Biochemist: The target is an ECF-subfamily RNA polymerase sigma-70 factor from Eubacteriales, a type of protein that directs transcription to particular promoters.

Target sequence: MINNERMVVLVRQAKLGDAHSFAELYTDVYQDLYRTALYTLGNADDAENVVSDTVLDAYAGISRLYDEKKFRAWIFRILSNKCNRKIREYVKKREREAEQSIDDMAETLAAKGNAMEQAENKTLVQKAFSVLTDEEKKIVTLTIYGEYNSGEVAGLMNLNRNTVRSKYARALAKMRECLGGMALAQSN

Starting 65-residue minibinder: MKEEIIKGATEILKLLQEFLKTYKEQMKDWPGMSEEERKEVKENYEYDRNELKELLIDLWRKYRN

The predicted pose of the binder on its target:
């Protein structure tokens, strides 16, 4: 495993376009990316595809990584977004081919998102979600894990777009307040 | 084995670098393109990118097994 000082050097070189430096970074994180994707998607071929997509986008975009120390967090965020997009594609396909209520779809996406986050913040995530109403959970799940915009969520839930935006903002405020209280109690 | 993976990944990333240059140059003409021309540029980009993706997948499969 590459130490932090070596990682920062490699990241700086990769930002300048050095393919070999990025290849070293990629080789160091590949197994963790793959395990995360496999756990999230439950399909080895899809996990390989998502990890490879992540690497290609990360290499193309690494010049925009402001804080080199955050390389691992940054590339895992790219992976998470792609996993969520893949899950959304599965849900849309099933929606066309079989009857599926919006409740079932939101619950499926929430389960996938929780599994991906459980390695880092299990209790915090569950507590933050517990402060939300069922409707708020659906809006947050579709937006964050399904990557639907507010107009798409409104259409899926038969709500007005402004209502979705308002409820989403309120839900995030509730979750942030819950997490802020927990962080303050821990950091005393 | 790690050295072989790094060498292979380096070559694939160099190919990606060349493809990005090509599509960046095409993007300069984007405002003047027809809708059909824009669709073709997008499709060619996705095709080339998918080919590089398959090379990365094959690289890891080859050296993992």
């Amino acid at each position: 495993m590459i130490n932090n000082e070596r990682m920062v050097v490699l990241v700086r070189q990769a930002k300048l376009g050095d393919a070999h430096s990025f290849a070293e970074l990629y080789t160091d994180v590949y197994q963790d990316l793959y395990r995360t994707a496999l756990y999230t998607l439950g399909n080895a071929d899809d996990a390989e595809n998502v990890v490879s997509d992540t690497v290609l986008d990360a290499y193309a975009g690494i010049s925009r990584l402001y804080d080199e120390k955050k390389f691992r967090a940054w590339i895992f965020r790219i992976l998470s977004n792609k996993c969520n997009r893949k899950i959304r594609e599965y849900v849309k396909k099933r929606e066309r081919e079989a009857e599926q209520s919006i409740d079932d779809m939101a619950e499926t996406l929430a389960a996938k998102g929780n599994a991906m986050e459980q390695a880092e913040n299990k209790t915090l995530v569950q507590k933050a979600f517990s402060v939300l109403t069922d409707e708020e959970k659906k809006i947050v799940t579709l937006t964050i894990y399904g990557e639907y915009n507010s107009g798409e969520v409104a259409g899926l839930m038969n709500l007005n777009r402004n209502t979705v935006r308002s409820k989403y903002a309120r839900a995030l405020a509730k979750m942030r307040e819950c997490l802020g209280g927990m962080a303050l109690a821990q950091s005393n | 084995m790690k050295e072989e993976i790094i060498k292979g990944a380096t070559e694939i990333l160099k190919l990606l670098q060349e493809f990005l240059k090509t599509y960046k140059e095409q993007m300069k003409d984007w405002p003047g393109m027809s809708e059909e021309e824009r669709k073709e540029v997008k499709e060619n980009y996705e095709y080339d990118r998918n080919e590089l993706k398959e090379l990365l997948i094959d690289l890891w499969r080859k050296y993992r097994n």

Where does the binder sit?

Structural biologist: Its two helices lie on a largely helical surface, with hydrophobic target residues such as Tyr26, Leu56 and Tyr59 near acidic Glu48, Asp53 and Asp57. All structures and binding changes here are computed, not measured.

Biochemist: Binder Arg49 forms salt bridges with target Asp53 and Asp57. Does Arg49→Gln strengthen or weaken the complex?

Structural biologist: It is predicted to weaken it. Glutamine only grazes target Leu56, and losing the charge pairing probably explains the drop.

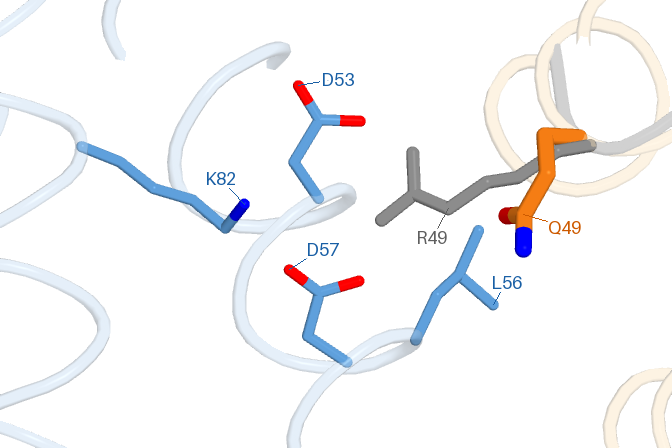
Arg49→Gln near target Asp53, Leu56, Asp57 and Lys82, with the old side chain gray, the new orange and target residues blue. Only one of the repeated predictions is pictured each time, with dashes for its possible hydrogen bonds; the text goes by what most predictions agree on, which may be fewer bonds.

Biochemist: Does Lys2→Gln/Thr10→Leu/Gln17→Phe reduce binding? The originals meet target Thr27, Ala19 and His20, and the Gly17 backbone, respectively.

Structural biologist: Yes, predicted binding falls sharply. No reliable pose emerges, so contacts cannot identify the cause.

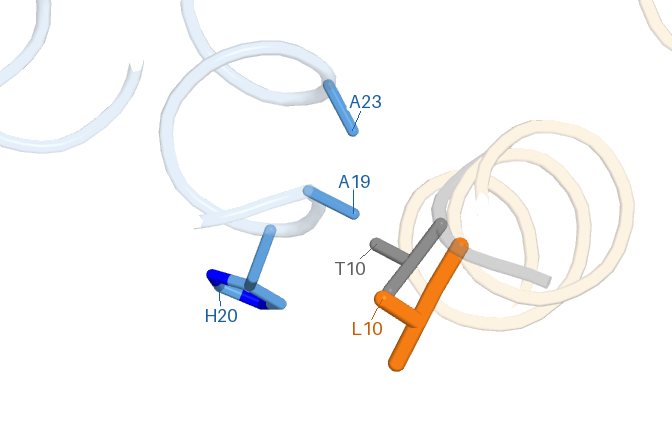
Thr10→Leu, overlaid on the earlier pose, near target Ala19, His20 and Ala23.

Biochemist: Rate Ile6→Met/Thr10→Ser/Arg64→Asn. Ile6 and Thr10 flank target His20, while Arg64 pairs with target Glu48.

Structural biologist: Neutral, the predictions suggest. In a shifted pose, methionine reaches target Ala23, while serine and asparagine hydrogen-bond to the target's His20 backbone and Gln31, perhaps offsetting the lost salt bridge.

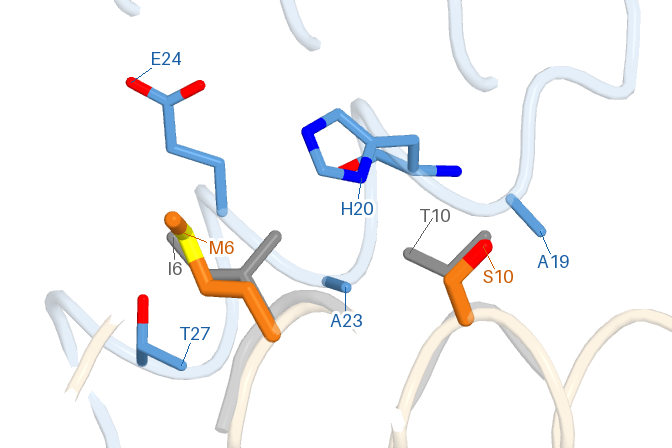
Ile6→Met/Thr10→Ser near target Ala19, His20, Ala23, Glu24 and Thr27.

Biochemist: Thr10 touches target Ala19 and His20, Leu20 target Ala60, and Trp60 target Tyr26, Thr27 and Tyr30. True or false: Thr10→Val/Leu20→Gly/Trp60→Tyr binds about as well as the baseline, our best design so far?

Structural biologist: True, as modelled. Glycine loses contact and the pose moves, but valine and tyrosine keep their predecessors' neighbors, probably because their shapes are similar enough.

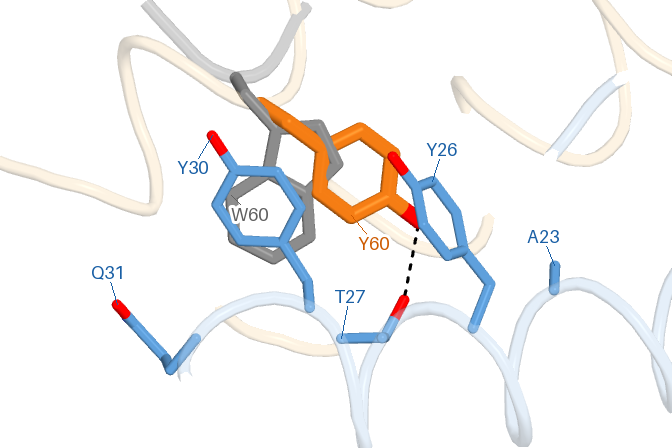
Trp60→Tyr near target Tyr26, Thr27 and Tyr30.

Biochemist: Does Ala9→Val/Leu52→Val/Lys53→Phe improve recognition? Ala9 rests against target Ala23 and Tyr26, Leu52 has no steady partner, and Lys53 bonds with target Asn49 and Asp53.

Structural biologist: No, predicted recognition is far worse, with no dependable pose. Crowding at position 9 or losing lysine's polar bonds could contribute, but neither is isolated.

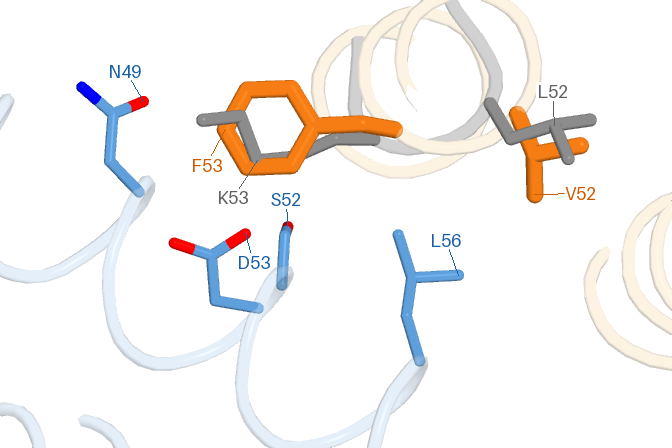
Leu52→Val/Lys53→Phe near target Asn49, Ser52, Asp53 and Leu56.

Biochemist: Leu13 nestles against target Phe22, Ala23 and Tyr59, Leu20 touches target Ala60, and Leu52 lacks a partner. Does Leu13→Trp/Leu20→Gln/Leu52→Tyr hold on as well as before?

Structural biologist: No, it is expected to hold less well. Tryptophan adds target Ala19, Tyr26 and Val55, while the other two make only glancing contact. The extra packing doesn't explain the loss, and any of the three could be responsible.

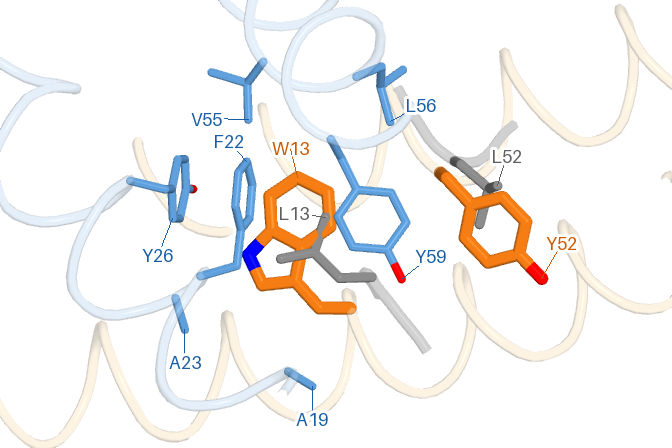
Leu13→Trp/Leu52→Tyr near target Phe22, Tyr26, Val55, Leu56 and Tyr59.

Biochemist: Arg61 forms salt bridges with target Asp45 and Glu48. Does Arg61→His strengthen or weaken the complex?

Structural biologist: Neither, by prediction. The pose adjusts and histidine hydrogen-bonds to and leans on target Glu48, which may compensate.

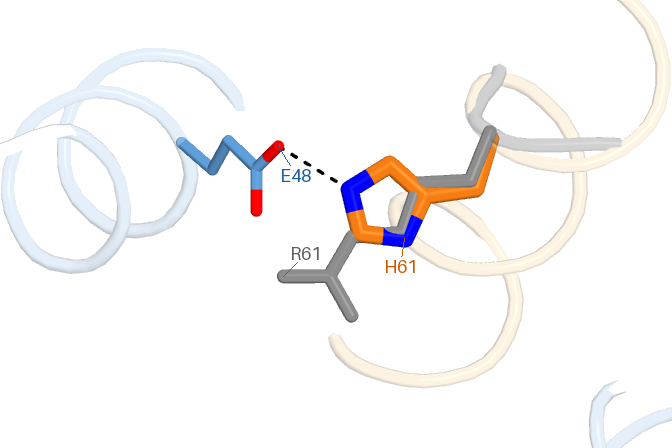
Arg61→His beside target Glu48.

Biochemist: Does Leu13→Phe alone, against target Phe22, Ala23 and Tyr59, reduce binding?

Structural biologist: No, it increases predicted binding and becomes the baseline. The ring also reaches target Ala19, Tyr26 and Val55, probably filling this hydrophobic pocket better than leucine. As the pose shifts, binder Trp60 leaves target Tyr26 and Thr27 for Glu48.

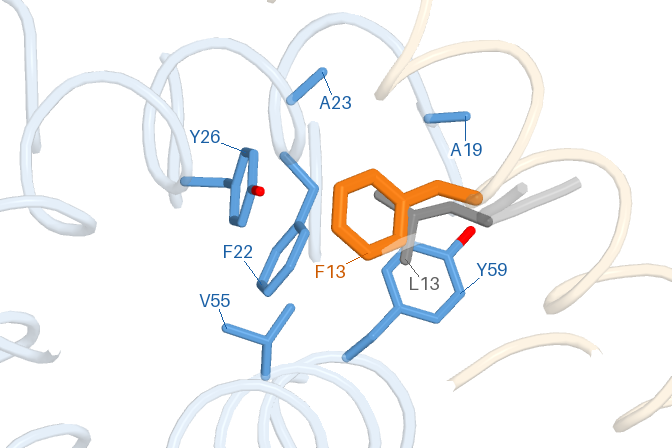
Leu13→Phe among target Ala19, Phe22, Ala23, Tyr26, Val55 and Tyr59.

Biochemist: Ile5 now only brushes target Tyr26 and Thr27. How do you rate Ile5→Met?

Structural biologist: Most likely neutral, as computed. Methionine lies against both and target Tyr30, yet those added contacts bring no clear gain, so it isn't kept.

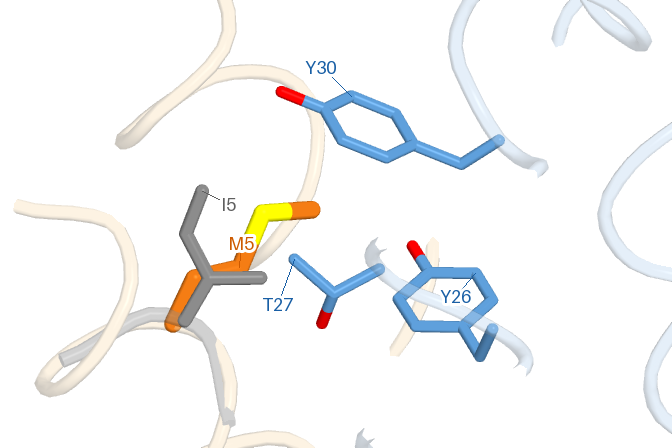
Ile5→Met near target Tyr26, Thr27 and Tyr30.

Biochemist: Arg49 still pairs with target Asp53 and Asp57. My claim is that Arg49→His and the baseline bind about equally. True or false?

Structural biologist: False; the variant is predicted to bind worse. Histidine keeps only target Leu56. Shorter and mostly uncharged, it apparently cannot serve the aspartates.

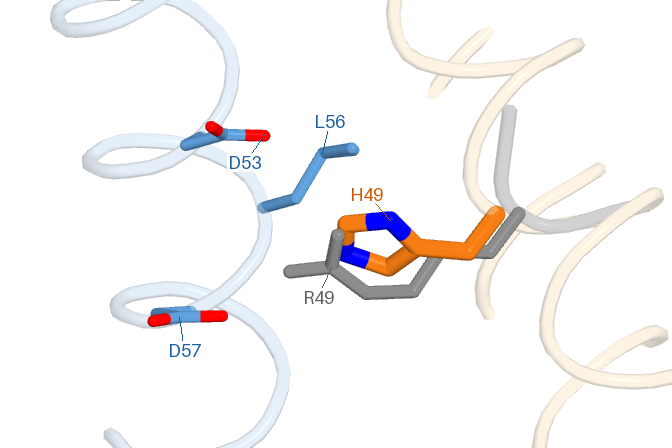
Arg49→His near target Asp53, Leu56 and Asp57.

Biochemist: Does Ile5→Met/Gln17→Gly/Leu55→Met improve recognition? Ile5 skims target Tyr26 and Thr27, Gln17 meets target Tyr59 and the Gly17 backbone, and Leu55 has no regular contact.

Structural biologist: Yes, modelled recognition improves, making this the baseline. Met5 reaches target Tyr30, Met55 meets target Ile144, and glycine gives up glutamine's hydrogen bond while the binder's Phe13 backbone gains one to target Tyr59. Since Ile5→Met alone was neutral, the gain probably needs one or both of the others.

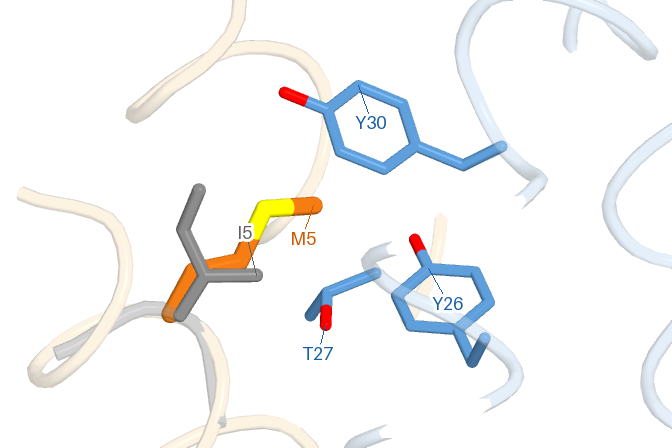
Ile5→Met beside target Tyr26, Thr27 and Tyr30.

Biochemist: Lys24 has no lasting target contact. Does Lys24→Arg hold on as well?

Structural biologist: Yes, just as well in the prediction. Arginine hydrogen-bonds to the target's Ala60 backbone, perhaps too peripherally to matter.

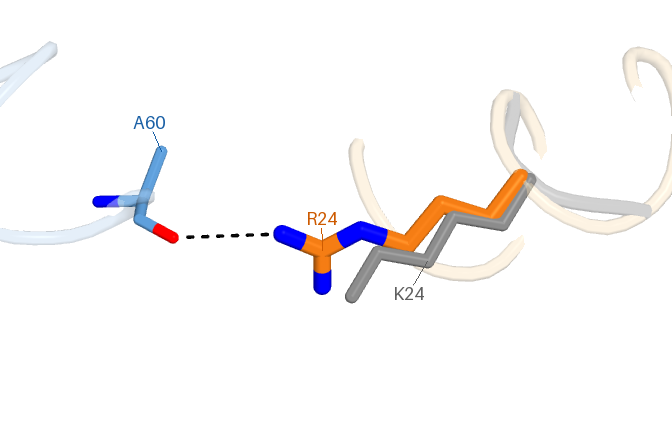
Lys24→Arg near target Ala60.

Biochemist: Glu11 grazes target Arg176, Leu16 contacts target Leu56 and Tyr59, and Arg61 now pairs with target Asp45, Glu48 and Glu147. Does Glu11→Asp/Leu16→Ile/Arg61→Ser strengthen or weaken the complex?

Structural biologist: The model says it weakens it. Isoleucine keeps both neighbors, but aspartate and serine lose touch. Serine, unlike histidine earlier, misses the acidic patch entirely, a plausible but unisolated cause.

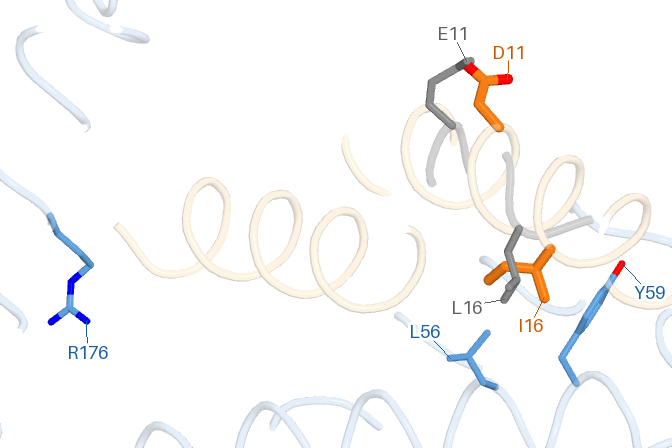
Glu11→Asp/Leu16→Ile near target Leu56, Tyr59 and Arg176.

Biochemist: Does Glu11→Asp/Lys14→Asn/Asp58→Tyr reduce binding? Glu11 and Lys14 sit by target Arg176, and Asp58 skims target Ile144 and Glu147.

Structural biologist: No, predicted binding holds. Aspartate hydrogen-bonds to target Tyr168, asparagine removes a like-charge pairing, and tyrosine meets target Tyr145. Losses elsewhere, including binder Met5's contact with target Tyr30, may cancel these gains.

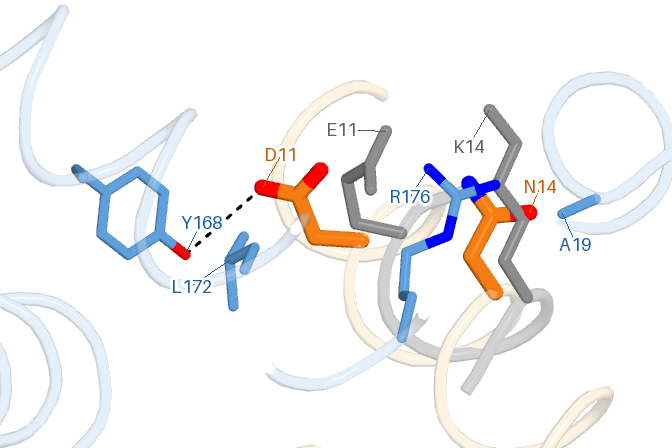
Glu11→Asp/Lys14→Asn near target Tyr168, Leu172 and Arg176.

Biochemist: Asp48 hydrogen-bonds to target Thr123 and the backbone of Leu124 and Val125. Rate Asp48→Asn.

Structural biologist: Probably neutral, by the calculation. Asparagine loses all those contacts, suggesting they contribute little.

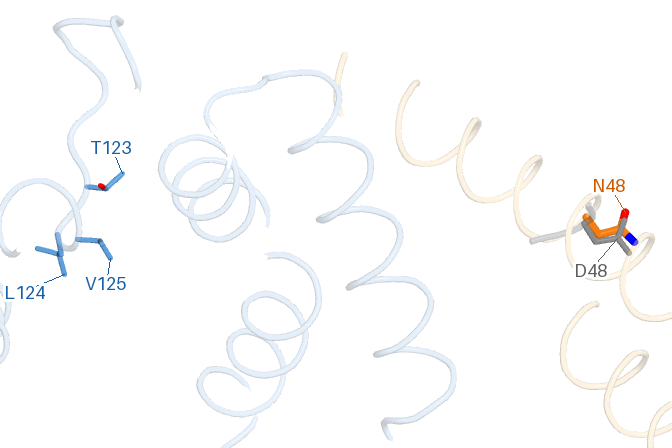
Asp48→Asn near target Thr123, Leu124 and Val125.

Biochemist: On this baseline, Arg49 retains target Asp53 and Asp57. True or false: here, Arg49→His binds about equally?

Structural biologist: False; computed binding is worse. The pose shifts and histidine again touches only target Leu56, reinforcing the case for the salt bridges.

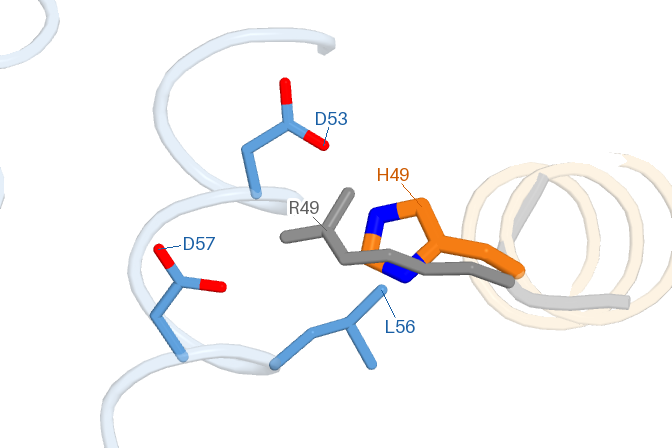
Arg49→His beside target Asp53, Leu56 and Asp57.

Biochemist: Does Lys14→Glu/Leu16→Ala/Phe19→Leu improve recognition? Lys14 abuts target Arg176, Leu16 touches target Leu56 and Tyr59, and Phe19 has no steady partner.

Structural biologist: No, predicted recognition is unaffected. Glutamate settles by target Ala19, alanine keeps Tyr59, and Leu19 stays unengaged. Binder Leu52 picks up target Leu56, possibly covering for the smaller alanine.

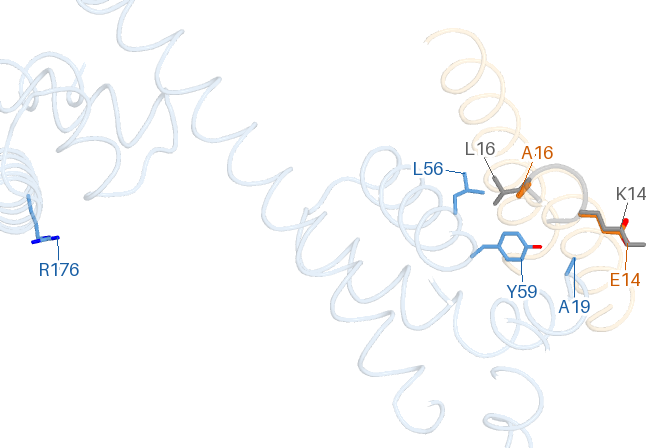
Lys14→Glu/Leu16→Ala near target Ala19, Leu56, Tyr59 and Arg176.

Biochemist: Asn50 makes no consistent target contact. Does Asn50→Glu hold on as well as before?

Structural biologist: Yes, equally well as modelled. Glutamate finds no partner either, so its charge probably matters little.

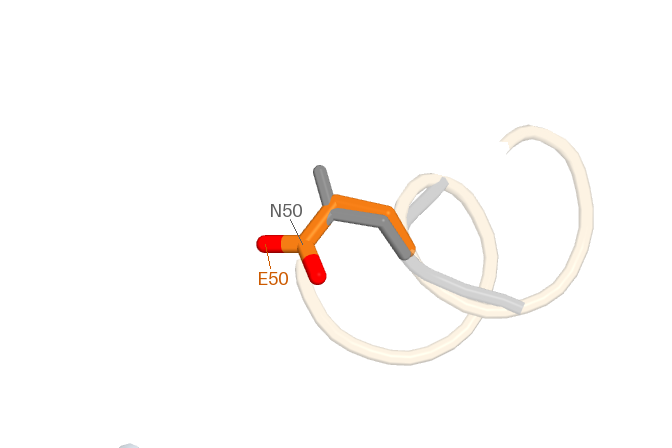
Asn50→Glu, with no target residue close enough to draw.

Biochemist: Which design is best overall?

Structural biologist: The one carrying Ile5→Met/Leu13→Phe/Gln17→Gly/Leu55→Met. It is predicted to bind far better than the start, with a confidently modelled interface.

Final sequence: MKEEMIKGATEIFKLLGEFLKTYKEQMKDWPGMSEEERKEVKENYEYDRNELKEMLIDLWRKYRN

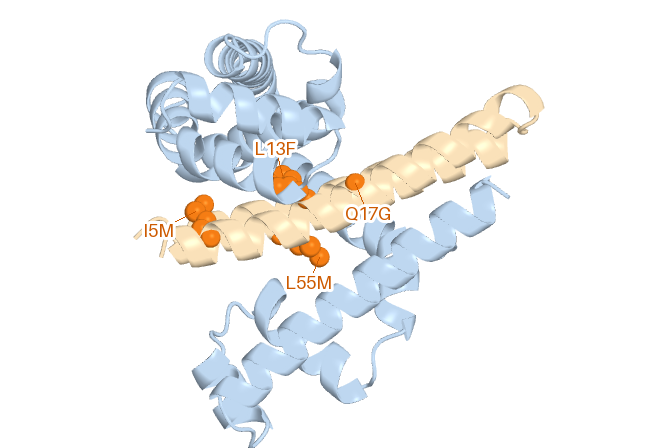
The final complex, with target pale blue, binder pale orange and side chains differing from the start as orange spheres.

Biochemist: What does this target want from a binder?

Structural biologist: The predictions favor phenylalanine at binder position 13, in the pocket lined by target Phe22, Tyr26, Val55 and Tyr59, and arginine at 49, facing target Asp53 and Asp57. Those have the clearest support. They also favor Met5, Gly17 and Met55 as a group.

More tentatively, they favor keeping binder Ala9 small, Lys53 paired with target Asp53, an aromatic ring at 60, and a residue at 61 that can bond to target Glu48. Binder positions 24, 48 and 50 tolerate the substitutions tried.

Avoid glutamine or histidine at 49, and be wary of combinations adding bulk at 9 and 53 or at 10 and 17. Extra contacts alone do not ensure better predicted binding.